The target is an Ig-like domain of human protogenin.

Target sequence: FSELSFVKEPQDVTVTRKDPVVLDCQAHGEVPIKVTWLKNGAKMSENKRIEVLSNGSLYISEVEGRRGEQSDEGFYQCLAMNKYGAILSQKAHLA

Starting minibinder sequence: QSLQEKLDKLIKEAKREAKKSKDKKKLKKELLNKLEDIEVAFAVDQIENGNGVPIRESENGKSYRKLMLNASKIFDYYYNLIDKIIQ

In silico complex, binder last:
């Protein structure tokens, strides 16, 4: 029995608009492990720009700025869950 | 607003919408996303209330694992139930 734990957690990052970014998340424990991403405490949905990779990390292909449209700036966390429990990563500021 | 109440409301919605849906694939996707929303909110609530703290050598850690295992079975049941309703 392996306790659920993070191997990698997301870290604060400053990203130029239109550039890609990866926020890391790798969990270890009893499989299967489902990784879900939260932005400012709310569950995120994937779209054309935003994808949860097979390893659990979050990929944003073109970071959008603060004005007008939806801004990608915020505090991100990954939630890793298996049938025995769930863990929530530290908050990572994407600026 | 217990977990059971939220899940029961979702099932009532699923049955109601199944009768009038013209696009069952889209409806199923929306319902499963709502089920996932409930599951994520439950997990976050458990963590924020200290139940998910890694105190695995304690009585709370053992109780937490049992609670999460039972919850996992409940969510699997409702996942399968939505899948059956939106056939």
């Amino acid at each position: 029995f392996s306790e659920l734990s993070f191997v990698k957690e997301p870290q604060d990052v400053t990203v130029t608009r239109k550039d890609p970014v990866v926020l890391d998340c790798q969990a270890h424990g009893e499989v299967p492990i489902k990784v879900t991403w939260l932005k400012n405490g709310a569950k995120m949905s994937e779209n054309k720009r935003i994808e949860v990779l097979s390893n659990g990390s979050l990929y944003i292909s073109e970071v959008e700025g603060r004005r007008g449209e939806q801004s990608d700036e915020g505090f991100y966390q990954c939630l890793a869950m298996n049938k025995y429990g769930a863990i929530l990563s530290q908050k990572a500021h994407l600026a | 607003q217990s977990l059971q109440e939220k899940l029961d409301k979702l099932i009532k919605e699923a049955k109601r919408e199944a009768k009038k849906s013209k696009d069952k694939k889209k409806l199923k996707k929306e319902l499963l996303n709502k089920l996932e929303d409930i599951e994520v909110a439950f997990a976050v609530d458990q963590i924020e209330n200290g139940n998910g703290v890694p105190i695995r050598e304690s009585e709370n850690g053992k109780s937490y694992r049992k609670l999460m295992l039972n919850a996992s079975k409940i969510f699997d049941y409702y996942y399968n139930l939505i899948d059956k309703i939106i056939q």

All structures and binding outcomes here are computational predictions, and none has been measured.

Within the binder, the substitutions E39K, V44E, R65F and M68L are predicted to decrease affinity sharply. In the starting design, these positions touch the target's M81, L79, F1/E3 and Y84/G85, respectively. The variant cannot be placed reliably, but removing R65's salt bridge to target E3 and putting a charge beside a leucine are plausible costs. The starting design remains the template, the best design so far and the basis for the next variant.

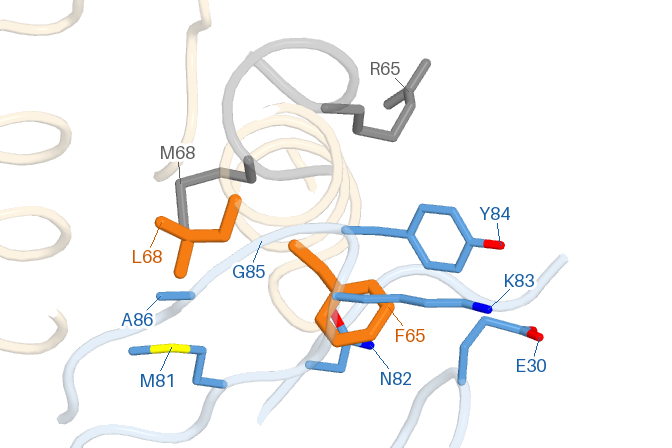
Binder R65F and M68L are overlaid on the earlier pose near target Y84 and G85, with old side chains gray, new ones orange and target residues blue. These views use one predicted model apiece and draw its polar contacts as dashes; the discussion ignores those that don't recur across predictions.

With V53K and R56N, affinity is expected to increase. Binder position 53 has no steady contact before or after, and N56 only grazes target E3, against which R56 rested. These contacts do not explain the gain. The variant becomes the template.

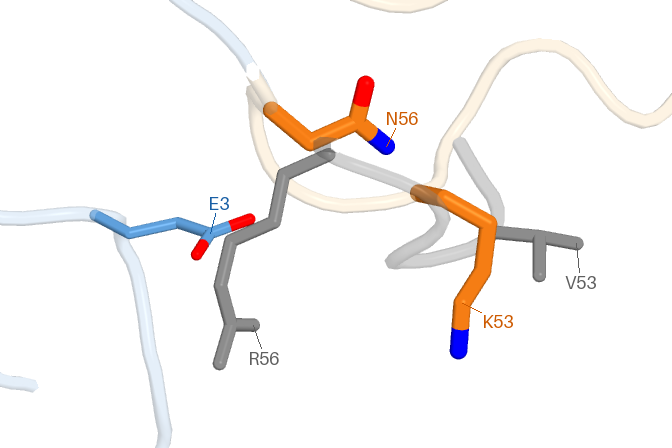
Binder R56N and V53K are shown with target E3.

Carrying D37W, V40R, V44M and I55H, the modelled complex appears far less stable than the template. Binder D37 had formed a salt bridge with target K43, and V40 had nestled against target T36, K43 and L79, while the other two positions made only marginal contact. No dependable pose emerges, perhaps because a long, positive arginine fits poorly into a valine's place beside a lysine.

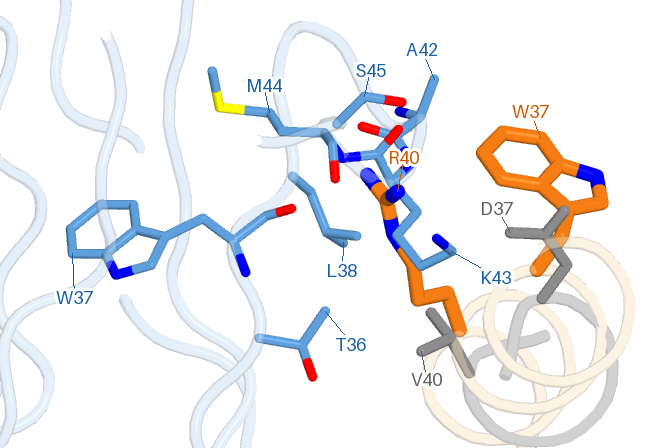
Binder V40R and D37W are overlaid on the earlier pose near target T36, L38 and K43.

Relative to the template, D37Q, E39W and G52M make the predicted interaction much weaker. The first two remove carboxylates paired with target K43 and K34, while the third enlarges a loop glycine near target A86. The variant's placement is uncertain, although poorer charge complementarity is a reasonable suspect.

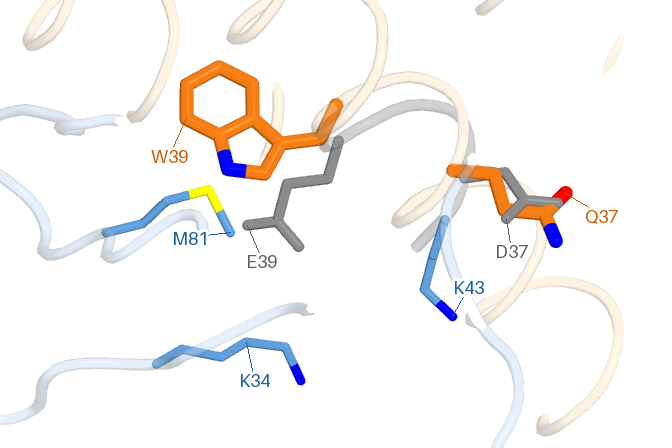
Binder E39W and D37Q are shown with target K34, K43 and M81.

With the template as the baseline, I47V, Y64H, R65Q and L69S lower the computed affinity. Binder I47 had covered target A86, I87 and L88, whereas the shorter valine reaches only A86. On the binder's strand, H64 loses the tyrosine's hydrogen bond to target A86, and nearby S69 loses a backbone bond to target K83. Binder Q65 still touches target Y84, but the thinner interface overall probably accounts for the decline.

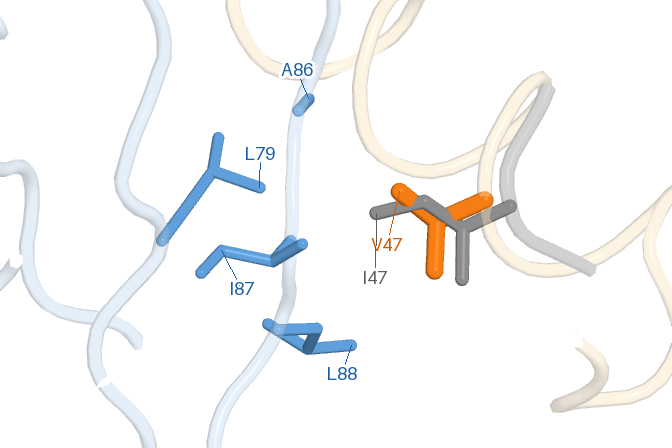
Binder I47V is shown with target L79, A86, I87 and L88.

Once E36T and S72T are made, the modelled interaction is undermined. Binder E36 had formed salt bridges with both target K34 and K43, while the short, neutral threonine merely leans on K43. Position 72 keeps its contact with target K83, so the missing carboxylate is the likelier cause.

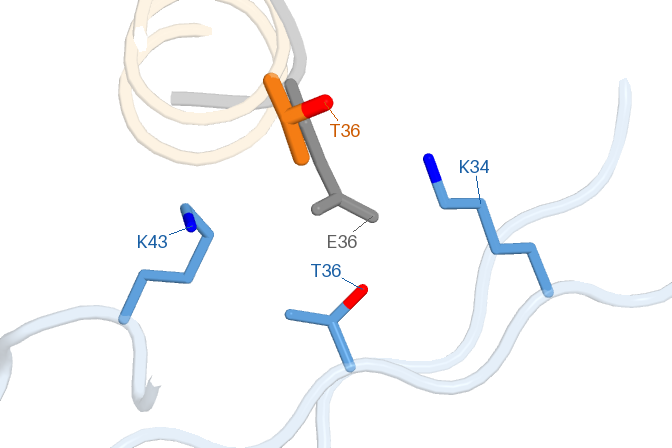
Binder E36T is shown with target K34, T36 and K43.

Within the binder, A41S, I47M, K66A and L69S together increase the predicted affinity, and the pose shifts. M47 covers target A86, I87 and L88 as isoleucine did, and position 41 stays out of contact. Where K66 had no steady partner, A66 makes a backbone hydrogen bond with target A86. Binder Y64 trades its bond to A86 for a backbone pairing with target L88, and the backbone bond at position 69 moves from target K83 to Y84. Binder S58 and S63 also gain contacts with target Q90 and S89, respectively.

The binder's second strand now pairs with a target strand as neighbours do in a β-sheet. This probably underlies the gain, although no single substitution can be credited. All four pass into the template.

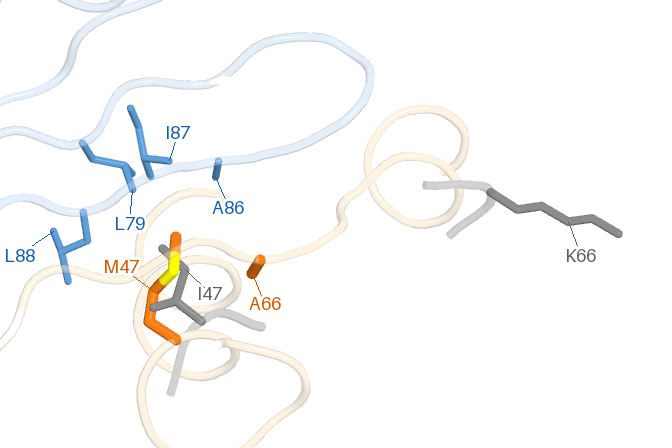
Binder I47M and K66A are shown with target L79, A86, I87 and L88.

With E36R, A43K, I55K and R65L, affinity is expected to fall steeply, and no trustworthy pose is found. Charge offers a likely reason. Arginine replaces the acid between target K34 and K43, lysine replaces an alanine resting on target L79, and leucine cannot keep R65's salt bridge to target E3. Binder I55 had only brushed target F6.

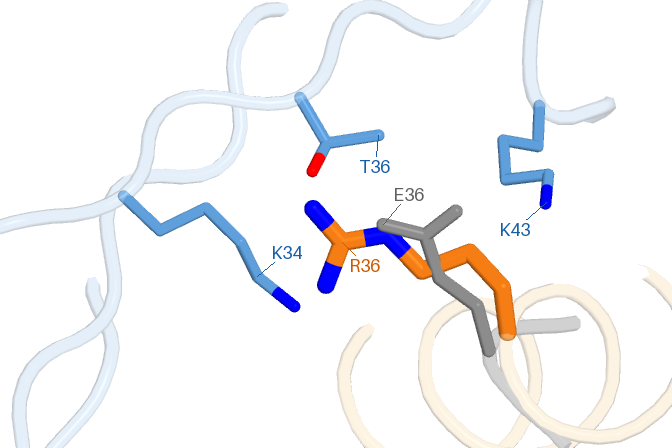
Binder E36R is overlaid on the earlier pose near target K34, T36 and K43.

Carrying N60F and A66I, the predicted complex appears much less stable than the template. Binder N60 had hydrogen-bonded to target D12, which a phenyl ring cannot do, and F60 makes only glancing contacts. Binder I66 keeps the backbone bond to target A86 and adds packing there, but S69's bond to target Y84 disappears. The added hydrophobic bulk seems a poor exchange for these polar links.

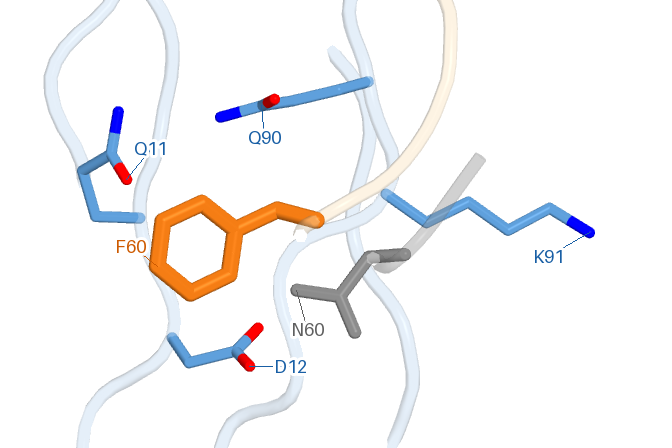
Binder N60F is shown near target Q11, D12, Q90 and K91, with the old binder overlaid on the new pose.

Relative to the template, S63M, L67P and M68Q make the computed interaction far weaker. Binder M63 gains contact with target F6 and E9, but Q68 gives up the methionine's packing against target A86, and S69 again loses its bond to target Y84. Position 67 hardly meets the target either way, yet proline, with its constrained backbone and missing amide hydrogen, may distort the pairing strand.

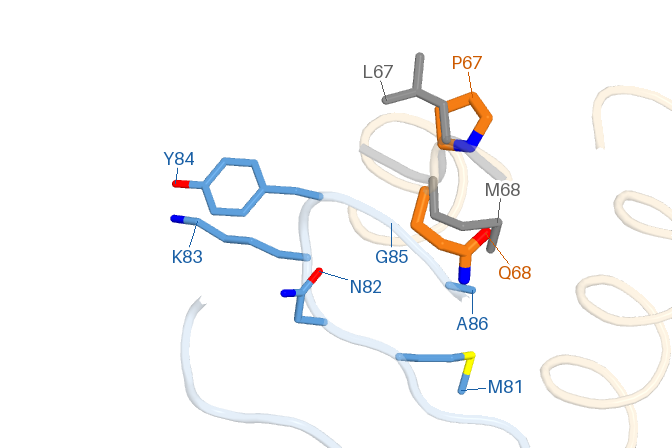
Binder M68Q and L67P are shown with target Y84, G85 and A86.

Against the template baseline, N56S, A66I and M68Y greatly lower the predicted affinity. Position 56 remains peripheral. Binder I66 again presses on target A86, while Y68 loses that contact and S69 its bond to target Y84. The recurrence suggests that this end of the strand is sensitive to side-chain shape, although neither A66I nor M68Y is tested alone.

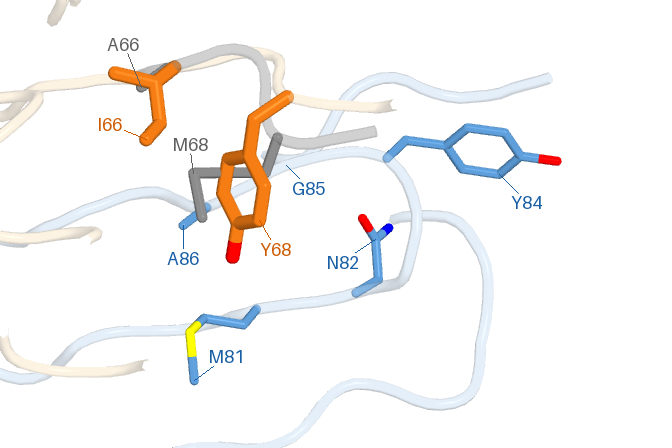
Binder M68Y and A66I are shown with target M81, Y84, G85 and A86.

Once N33E, E36N, N51K and P54D are made, the modelled interaction is severely undermined. Binder E33 turns a hydrogen bond with target K43 into a salt bridge, but N36 keeps only a hydrogen bond to that lysine. Target K34 loses its salt bridges to both binder positions 36 and 39, and positions 51 and 54 remain without steady contacts. An acid at 33 apparently cannot stand in for one that reaches both lysines.

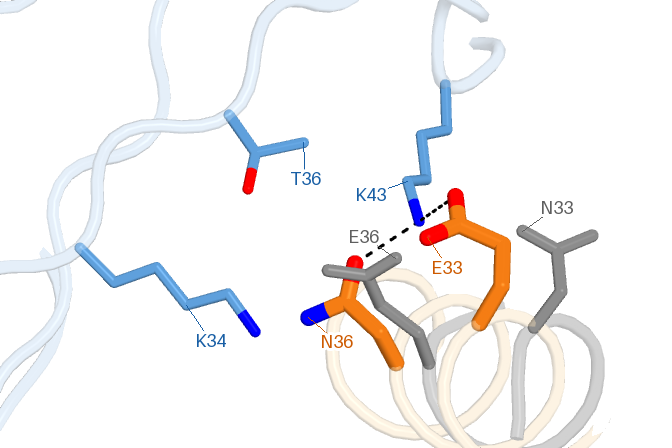
Binder E36N and N33E are shown with target K34, T36 and K43.

Within the binder, D37S, L67D and Q87N are predicted to increase affinity. S37 gives up a salt bridge to target K43, position 67 still only skims target Y84 and G85, and position 87 stays off the interface. The contacts leave the gain unexplained, though they suggest that the acid at 37 is dispensable. This variant becomes the template.

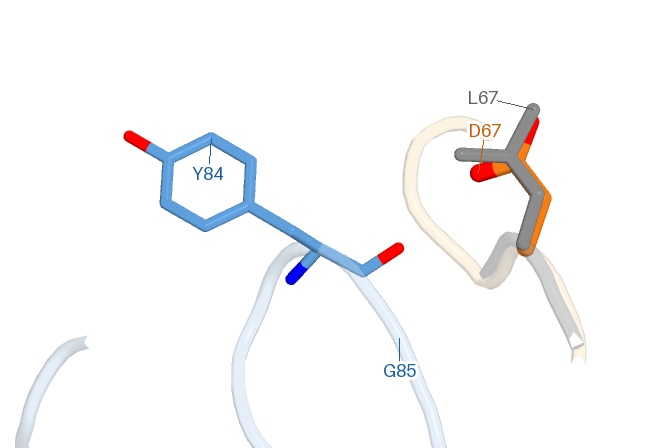
Binder L67D is shown with target Y84 and G85.

With E39R, D67L, S69P and S72K, affinity is expected to drop sharply, and the binder finds no reliable position. E39R reverses a charge paired with target K34, and S72K puts a lysine where serine had bonded to the backbone of target K83. Both could cause repulsion, while proline may disturb the backbone bond between position 69 and target Y84. D67L simply restores an earlier residue.

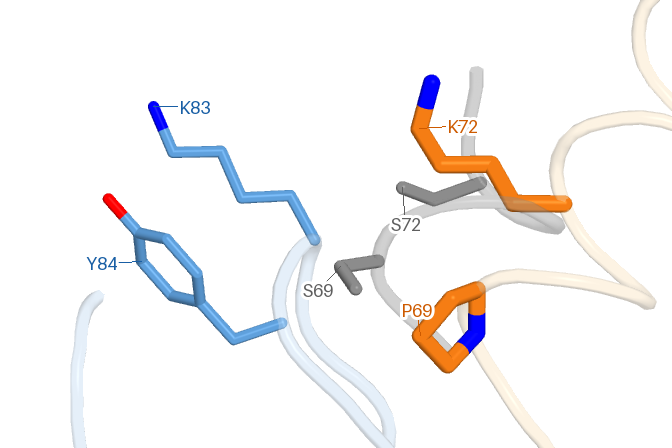
Binder S72K and S69P are shown with target K83 and Y84.

Carrying Q4Y, N33D, N60K and D76S, the computed complex appears far less stable than the template. Binder positions 4, 33 and 76 have little or no contact before or after, which points to position 60. There, asparagine had bonded to target D12 and the backbone of K91, whereas lysine bonds to target Q11 instead. The short amide's geometry seems to matter more than placing a positive charge near an aspartate.

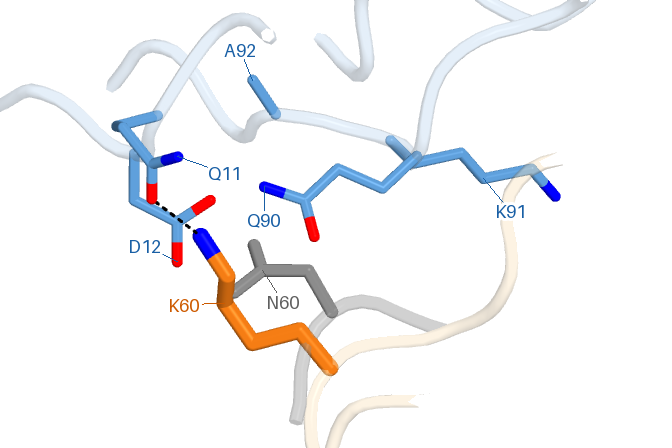
Binder N60K is shown with target Q11, D12, Q90 and K91.

Relative to the template, S37W, E39F, N60Y and D67M make the predicted interaction much weaker. Positions 37 and 67 had made only slight contact, but binder E39 had paired with target K34, and binder N60 with target D12 and K91. With no credible pose, one can only infer that aromatic rings serve these polar sites poorly.

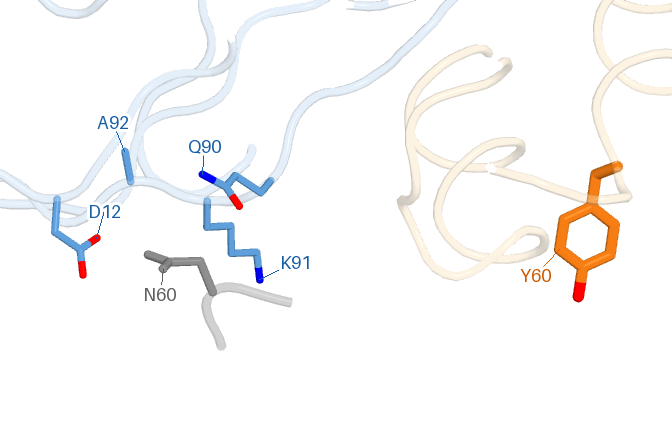
Binder N60Y is overlaid on the earlier pose near target D12, Q90 and K91.

With the template as the baseline, K62N, S63I and R65Y lower the modelled affinity by a wide margin. Position 62 had scarcely reached the target. Binder I63 still touches target F6 but lacks serine's hydrogen bond to target E9. Binder Y65 stays against target I87 but forfeits arginine's salt bridge to target E3 and its bond to the L4 backbone. The link between binder N60 and target D12 also goes, so packing alone seems unable to replace this polar network.

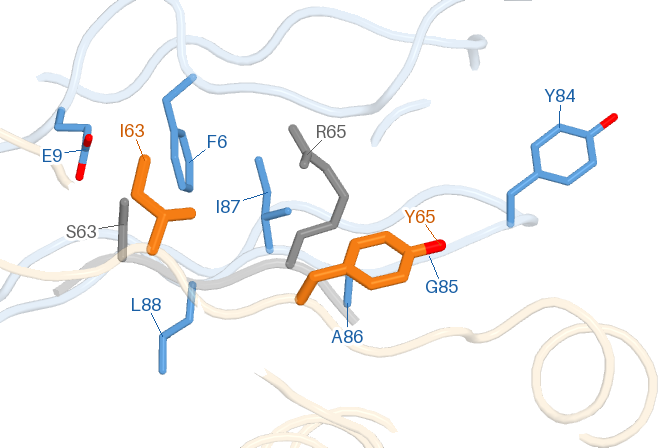
Binder S63I and R65Y are shown with target F6, E9, G85 and I87.

The best design overall carries D37S, A41S, I47M, V53K, R56N, K66A, L67D, L69S and Q87N. It is predicted to bind far better than the starting design, with a confidently modelled interface.

Final sequence: QSLQEKLDKLIKEAKREAKKSKDKKKLKKELLNKLESIEVSFAVDQMENGNGKPINESENGKSYRADMSNASKIFDYYYNLIDKIIN

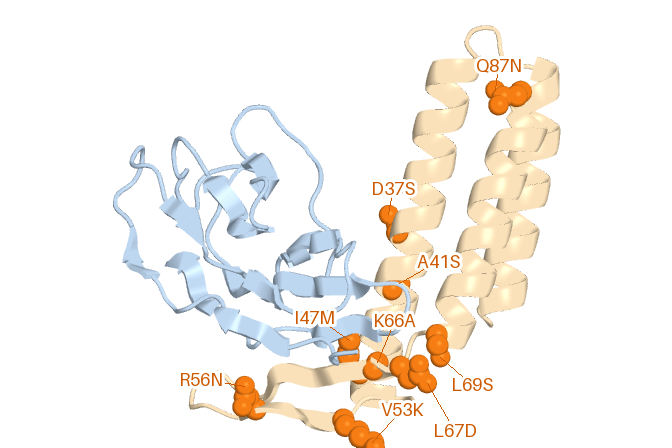
The whole final complex is shown with the target pale blue, the binder pale orange and side chains that differ from the start as orange spheres.

The predictions favor a binder that pairs its backbone with the target's, joining positions 64 and 66 to target L88 and A86, and positions 68 and 69 to target Y84. Alanine at 66 and methionine at 68 suit this arrangement. On the adjoining helix, glutamates at 36 and 39 meet the target's K34/K43 pair, while nonpolar V40, A43 and M47 cover the patch formed by target L79 and A86 to L88. Polar side chains of the appropriate reach complete the interface: asparagine at 60 for target D12 and K91, arginine at 65 for target E3 and L4, and serines at 58, 63 and 72 for target Q90, E9 and K83.

Because the substitutions come in groups, each individual preference is an inference. Taken together, the predictions argue against positive charge facing the target's lysines, removal of the acids at 36 and 39, proline in the pairing segment, bulkier side chains at 66 and 68, and hydrophobic replacements for the hydrogen-bonding residues at 60, 63 and 65.